# Shaping a nanobody against a carrier domain-containing protein

The target is a carrier domain-containing protein from Actinomycetes, or possibly one domain of it. The site is a largely helical surface with an adjoining loop.

Target sequence: MSTTEQVHSPEEIRANLAEFVEQQTKSAVATDLDLFGSGLVSSLFALQLVVHVETAFGVAVQGADLKLDNFRTIDAITDLVVRLRA

Starting nanobody: DVQLVESGGGLVQPGGSLRLSCAASGFTFSGSLMGWFRQAPGKEREFIGAIFPNRRYAFYAISEKGRFTISRDNSKNTLYLQMNSLRPEDTAVYYCAKFDASLNFNDEDYLYWGQGTLVTVSS

Here is the predicted structure of the unmutated complex.
């Protein structure tokens, strides 16, 4: 992935998240897979996702956004990041 | 050493409320991610939610739709769980937990637990 210090596109965000999930779970996943409902990871993994999202994309997840549904799929997390950066 | 002591459990009627407390010592409480779990008889331990350091709001693993509220008082090194509208299915041992700063859930030492406090919801 390029290191040109640009604002991440949605495609770059999804790729970053897919790699993070694969590194933590040893499983490649579709971007629309329900990470928690599939049994791939427990709801505890959402805590790791919050930390990763904030550090990787420079956003703050606060208040009503701190809920499991925002972290249920790679697509949902991508949408969250795009919204928080707007 | 990390020490977590839960209190506030007891017998309560359906529809009632309880506030659980967790007294913490042996670590920098204000900088720690803290949370609550519960384990009903014969069931696996269930994650309720956690509150990040320096945040006013907690993350909730779900299904409790505003009946449960996690808060902390850093001046007293105390974590709280406010439980409202209690139901018989909320009967469980409730555990306070401290998460490891790395959040590496692949290691067995990523959490420290209290001894638990029993909540019984029954008529």
């Amino acid at each position: 992935m390029s290191t040109t210090e640009q604002v991440h596109s949605p495609e770059e965000i999804r790729a970053n998240l897919a790699e993070f999930v694969e590194q933590q779970t040893k499983s490649a996943v579709a971007t629309d897979l329900d990470l928690f409902g599939s049994g791939l990871v427990s709801s505890l993994f959402a805590l790791q996702l919050v930390v990763h999202v904030e550090t990787a994309f420079g956003v703050a997840v606060q208040g009503a956004d701190l809920k499991l549904d925002n972290f249920r799929t790679i697509d949902a997390i991508t949408d969250l990041v795009v919204r928080l950066r707007a | 050493d990390v020490q977590l002591v839960e209190s506030g459990g007891g017998l309560v009627q359906p529809g009632g409320s309880l506030r659980l407390s967790c007294a913490a010592s042996g670590f920098t409480f204000s900088g720690s991610l803290m949370g609550w779990f519960r384990q009903a008889p014969g069931k696996e331990r269930e994650f309720i939610g956690a509150i990040f350091p320096n945040r006013r709001y907690a993350f909730y693993a779900i299904s409790e739709k505003g009946r449960f509220t996690i808060s902390r008082d850093n001046s007293k090194n105390t974590l709280y769980l406010q439980m409202n509208s209690l139901r018989p299915e909320d009967t469980a041992v409730y555990y306070c937990a401290k998460f490891d700063a790395s959040l590496n859930f692949n290691d067995e030492d990523y959490l420290y637990w209290g001894q638990g406090t029993l909540v019984t919801v029954s008529s």

Numbering runs sequentially along each chain, not by an antibody scheme. Every structure here is predicted, and every outcome comes from comparing modelled interfaces rather than from measurement. Each variant is made from the template, the best design so far.

## 1. Phe99→Ile + Leu103→Gly

Q: Is this variant a poorer binder than the template?

A: No, it is predicted to be equivalent, so the template stays. In CDR3, Ile99 keeps target Leu47 but loses Leu44. Gly103 gives up target Val51 yet retains the hydrogen bond to Gln48, which needs only the binder's backbone. Binder Leu33 now meets target Leu47, perhaps compensating.

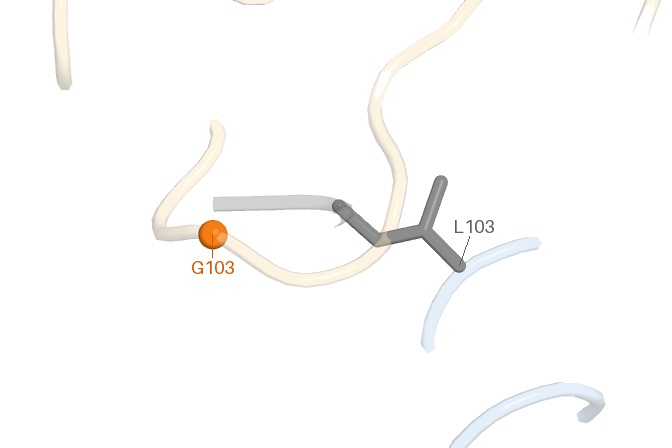
Leu103→Gly, with the old binder laid onto the new pose; close-ups show old side chains gray, new ones orange and nearby target residues (none here) blue. Only one of the repeated predictions is pictured each time, with dashes for its possible hydrogen bonds; only those that persist from model to model count as bonds in the text.

## 2. Phe52→Trp + Arg55→Met

Q: Does this CDR2 variant outperform the template?

A: No, it is predicted to underperform. Trp52 covers target Leu47, Val50 and Leu66 as phenylalanine does. Uncharged Met55 loses arginine's salt bridge to target Glu54 and its hydrogen bond to the Val61 backbone, the likelier cause.

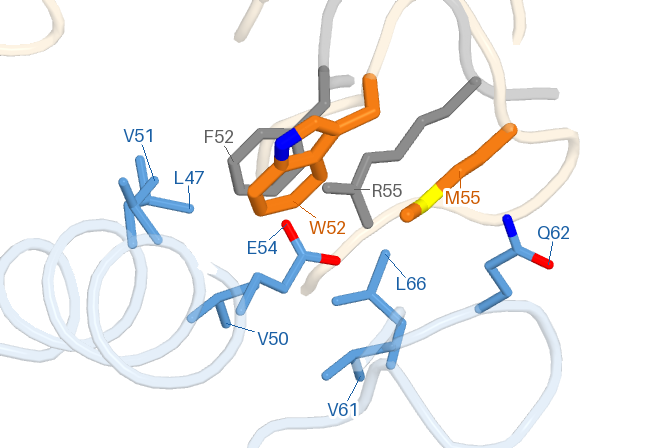
Phe52→Trp + Arg55→Met beside target Leu47, Val50, Glu54, Val61 and Leu66.

## 3. Ala58→Pro

Q: Would this substitution be a step backward?

A: No, the prediction is more like standing still, and the template stays. Either residue at this CDR2 position only grazes target Leu66.

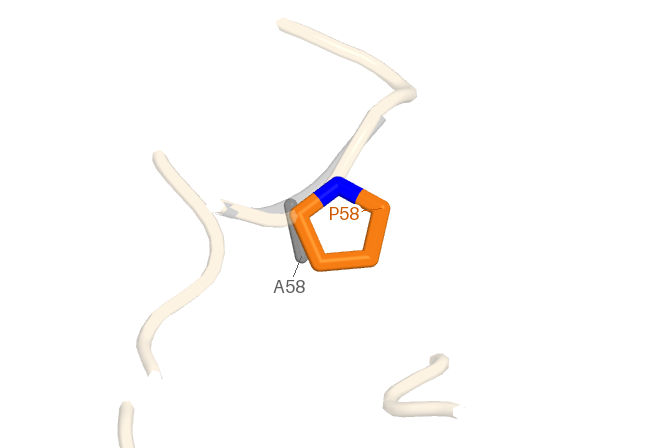
Ala58→Pro, with no target residue near enough to draw.

## 4. Phe99→Ile

Q: Could this substitution alone weaken the interaction?

A: Unlikely; it is predicted to strengthen it, and this variant becomes the template. Isoleucine trades the ring's contacts with target Leu44 and Leu47 for a light touch on Leu47. Meanwhile, binder Phe52 gains target Val51, and binder Phe59 gains target Val50 and Phe71. A smaller side chain may let CDR2 settle closer.

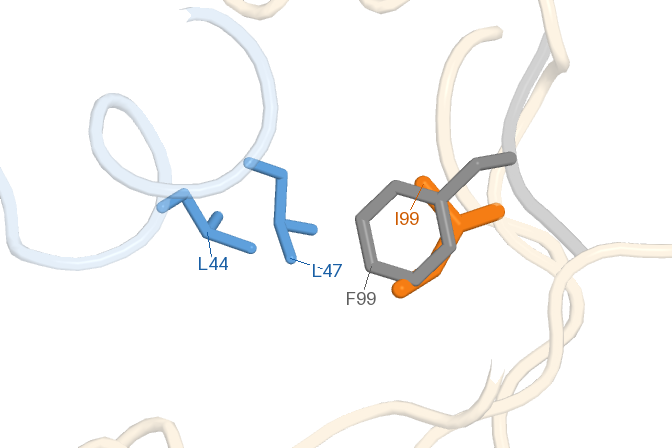
Phe99→Ile beside target Leu44 and Leu47.

## 5. Phe52→His

Q: If built, would this variant beat the template?

A: Probably not; it is predicted to fall far short. Phe52 lies against target Leu47, Val50 and Val51, whereas the variant cannot be placed reliably. Polar histidine probably suits this greasy patch poorly.

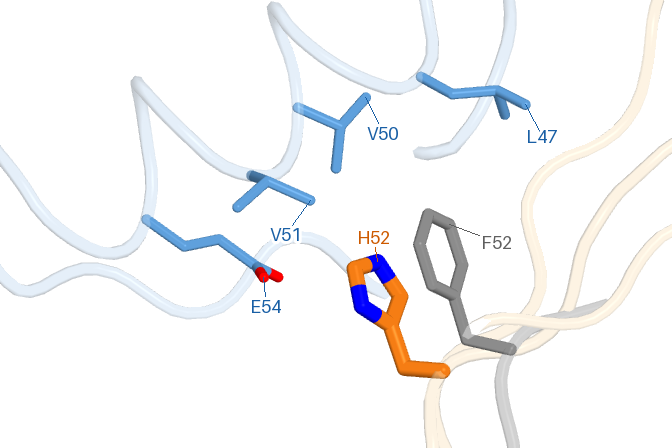
Phe52→His beside target Leu47, Val50, Val51 and Glu54.

## 6. Ala58→Glu + Phe105→Leu

Q: Is this variant a poorer binder than the template?

A: Yes, it is computed to be poorer. Glu58 still grazes target Leu66, and Leu105 in CDR3 keeps target Leu44 and Gln48. Elsewhere, binder Tyr57 gains target Gln62, but binder Phe52 and Phe59 lose target Val51 and Phe71 respectively, and framework Tyr60 loses its backbone hydrogen bond to target Leu66. Either substitution could be responsible.

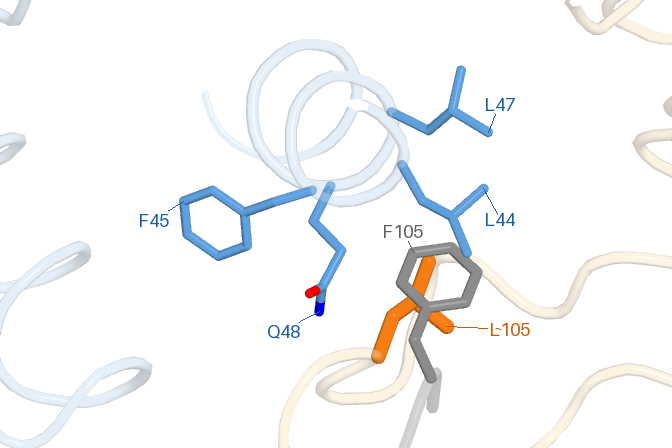
Phe105→Leu beside target Leu44, Phe45, Leu47 and Gln48.

## 7. Ala58→Pro + Ser102→Asp

Q: Is it fair to say this variant outperforms the template?

A: Yes, it is predicted to, and both substitutions carry forward. Pro58 only brushes target Leu66, as alanine does, and CDR3 position 102 makes no lasting contact before or after. Binder Tyr57 gains target Gln62, but the contacts explain little else.

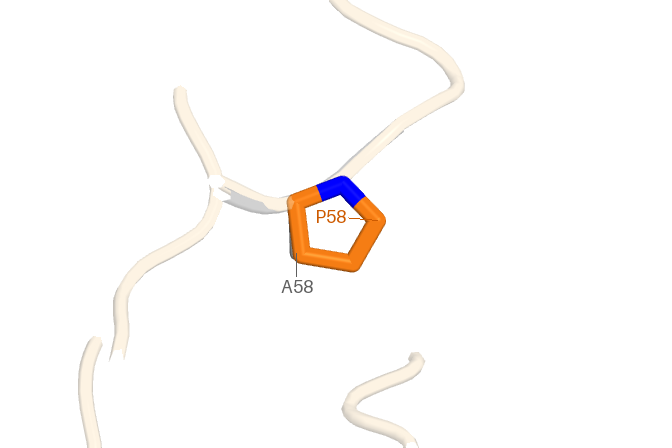
Ala58→Pro, with no target residue within drawing distance.

## 8. Pro58→Ile

Q: Would this substitution set the binder back?

A: Yes, predicted binding worsens sharply. The faint contact with target Leu66 persists. Binder Tyr57 gains a hydrogen bond to target Gln62, while binder Phe52 loses target Val51. These shifts hardly explain so large a drop; a bulky, branched residue may disturb the local backbone.

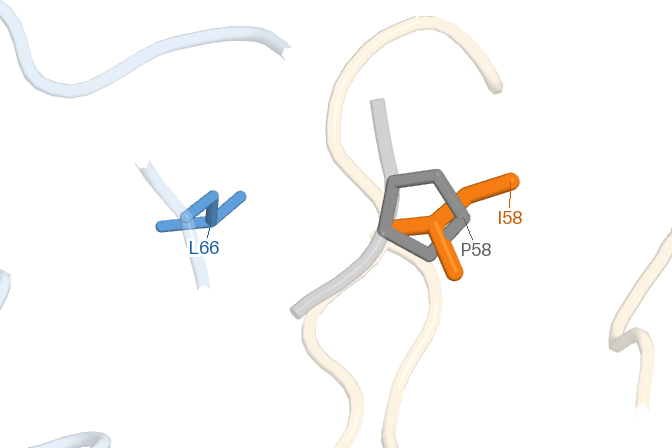
Pro58→Ile beside target Leu66.

## 9. Arg55→Leu + Phe105→Tyr

Q: Could this pair weaken the interaction?

A: Yes, it is expected to weaken it greatly, and no dependable bound structure emerges. Leucine cannot reproduce arginine's polar bonds to target Glu54 and Val61, a plausible cause. Tyrosine adds a hydroxyl to the ring that meets target Leu44 and Gln48, and its share cannot be separated here.

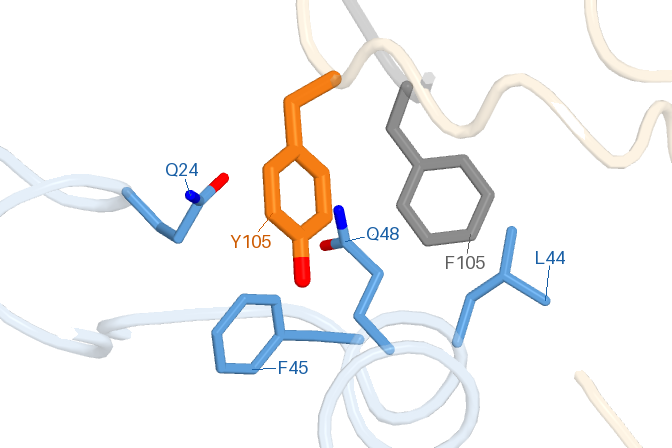
Phe105→Tyr, laid onto the earlier design's pose, near target Gln24, Leu44, Phe45 and Gln48.

## 10. Phe105→Val

Q: Assuming this variant were made, would it beat the template?

A: Probably not; its modelled binding falls short. Phenylalanine rests against target Leu44 and Gln48, while valine only skims Gln48, suggesting it lacks reach. Binder Tyr57 also loses target Gln62.

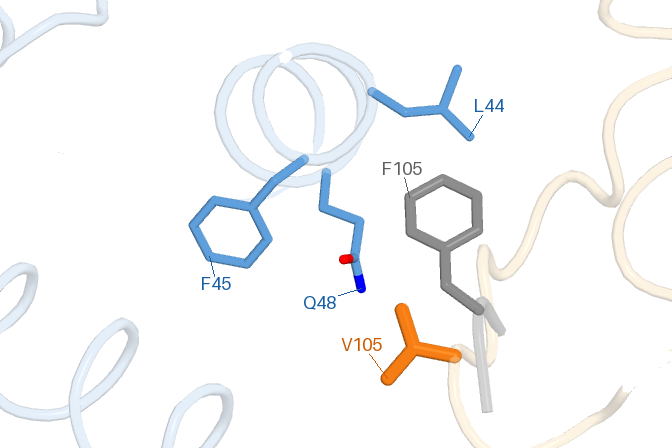
Phe105→Val beside target Leu44, Phe45 and Gln48.

## 11. Phe52→Val + Phe105→Asn

Q: Does this variant bind more poorly than the template?

A: Yes, far more poorly by prediction, and its placement is uncertain. It removes one ring from target Leu47, Val50 and Val51 and another from Leu44 and Gln48. Lost nonpolar surface at either position could explain the result.

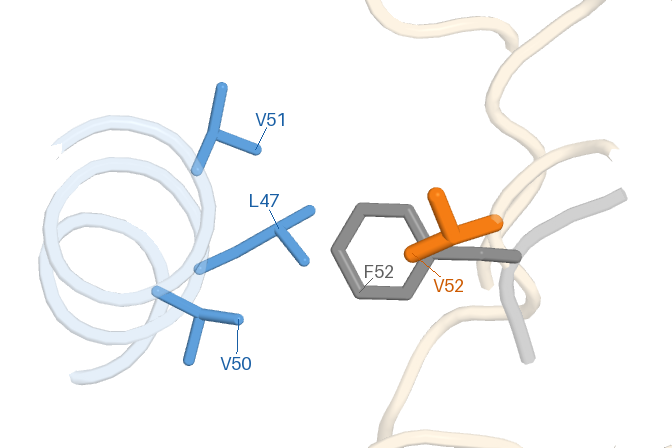
Phe52→Val beside target Leu47, Val50 and Val51.

## 12. Arg55→Lys + Tyr110→Val

Q: Does this variant outperform the template?

A: Yes, it is predicted to bind better and becomes the template. Lys55, still positive, keeps both bonds to target Glu54 and Val61 and adds contact with Leu66. In CDR3, Val110 largely releases target Leu44, which binder Asp109 now meets. Binder Ile99 settles against target Leu47, while binder Tyr57 loses target Gln62. Neither substitution can take sole credit.

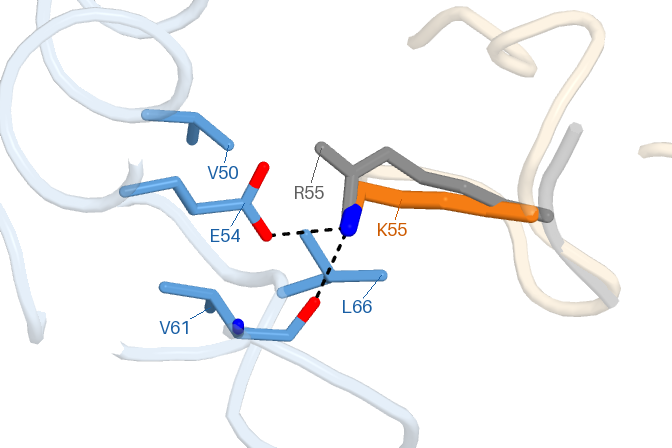
Arg55→Lys beside target Val50, Glu54, Val61 and Leu66.

## 13. Leu103→Gly + Phe105→Tyr

Q: Would this pair be a step backward?

A: No, predicted binding holds level, and the template stays. Gly103 loses leucine's contacts with target Leu47, Gln48 and Val51, including the hydrogen bond. The ring at binder position 105 moves from target Phe45, its partner in the current template, to Gln48. The contacts do not explain why the losses are tolerated.

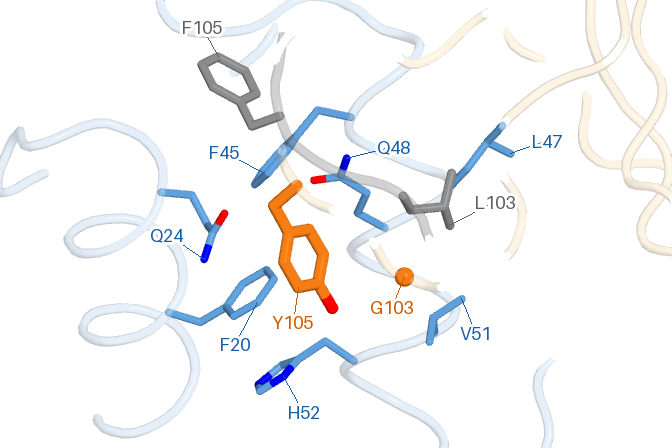
Leu103→Gly + Phe105→Tyr near target Phe45, Leu47, Gln48 and Val51.

## 14. Phe105→Tyr + Leu111→Ala

Q: Could these substitutions weaken the interaction?

A: Unlikely; it is expected to stay similar, and neither is kept. Tyr105 exchanges target Phe45 for Phe20 and Gln24, while CDR3 position 111 remains without a steady partner. Binder Leu103 loses its hydrogen bond to target Gln48, and binder Asp109 leaves target Leu44. Gains and losses may cancel.

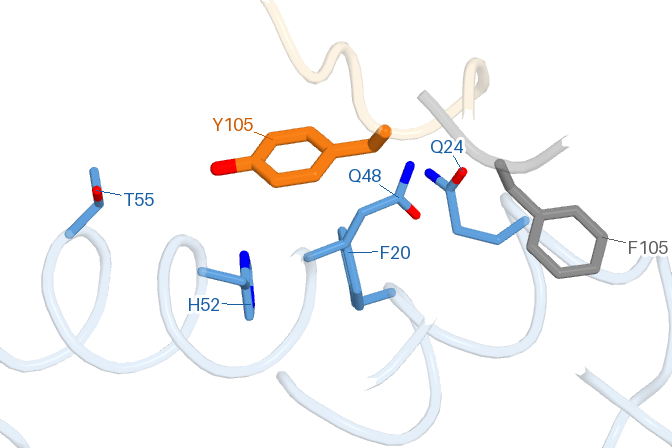
Phe105→Tyr, with the old binder laid onto the new pose, near target Phe20, Gln24 and Gln48.

## 15. Pro58→Gln + Leu103→Ile

Q: If built, would this variant beat the template?

A: Probably not; it is computed to fall far short. Gln58 still grazes target Leu66, but Ile103 merely brushes target Gln48, losing Leu47, Val51 and the hydrogen bond. Binder Lys55 loses target Val61 and Leu66, binder Phe52 swaps target Val51 for Leu66, and binder Tyr57 engages target Gln62. Both loops appear to shift, though the cause is not isolated.

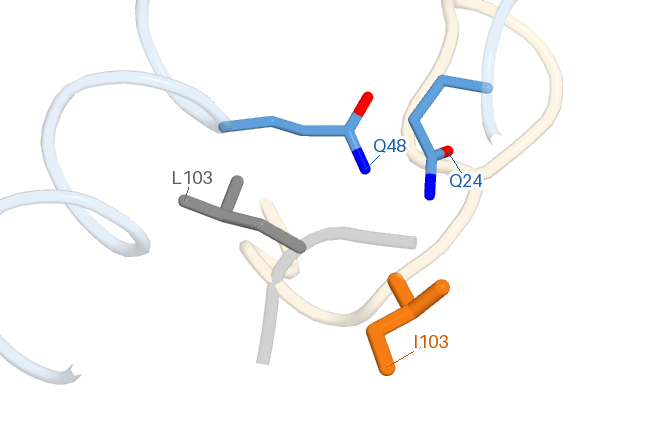
Leu103→Ile, with the old binder laid onto the new pose, near target Gln24 and Gln48.

## 16. Phe59→Val + Asp109→Leu

Q: Is this variant a poorer binder than the template?

A: Yes, it is predicted to be much poorer, with no trustworthy binding position. Phe59 in CDR2 spans target Ala46, Leu47, Val50, Leu66, Lys67, Leu68 and Phe71, a surface valine probably cannot cover. Replacing binder Asp109, which touches target Leu44, may also contribute.

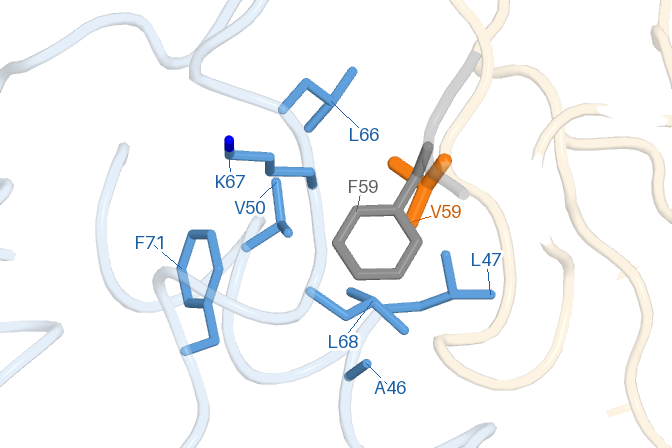
Phe59→Val among target Ala46, Leu47, Val50, Leu66, Lys67, Leu68 and Phe71.

## What the target wants

The best design is variant 12, predicted to bind far better than the start. It carries Arg55→Lys + Ala58→Pro + Phe99→Ile + Ser102→Asp + Tyr110→Val.

Final sequence: DVQLVESGGGLVQPGGSLRLSCAASGFTFSGSLMGWFRQAPGKEREFIGAIFPNKRYPFYAISEKGRFTISRDNSKNTLYLQMNSLRPEDTAVYYCAKIDADLNFNDEDVLYWGQGTLVTVSS

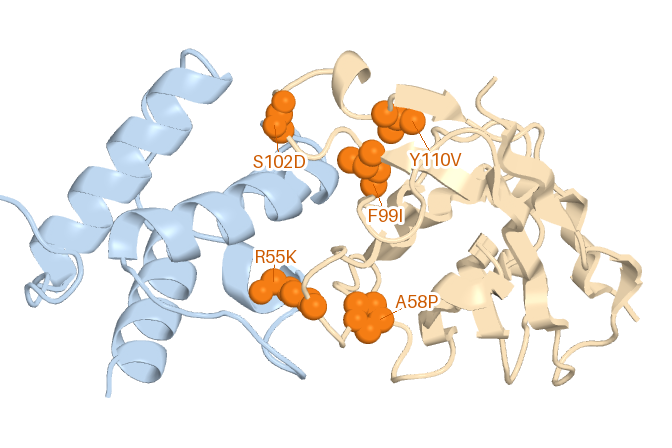
The final complex, with the target pale blue, the binder pale orange and changed side chains as orange spheres.

The predictions favor a nonpolar core, with binder Phe52 and Phe59 over the patch around target Leu47 and Val50, and framework Phe37 and Phe47 against target Leu44. At the edge, they favor a positive side chain at binder position 55 facing target Glu54, alongside backbone hydrogen bonds from binder Tyr60 to target Leu66 and Leu68.

Elsewhere on the binder, they favor isoleucine over phenylalanine at 99, proline or alanine at 58, and phenylalanine or tyrosine at 105. Position 103 is less clear, since both glycine-bearing variants hold level. The changes to avoid, judged mostly from paired substitutions, are smaller or more polar residues at 52, a small residue at 59 or 105, an uncharged one at 55, and bulkier ones at 58.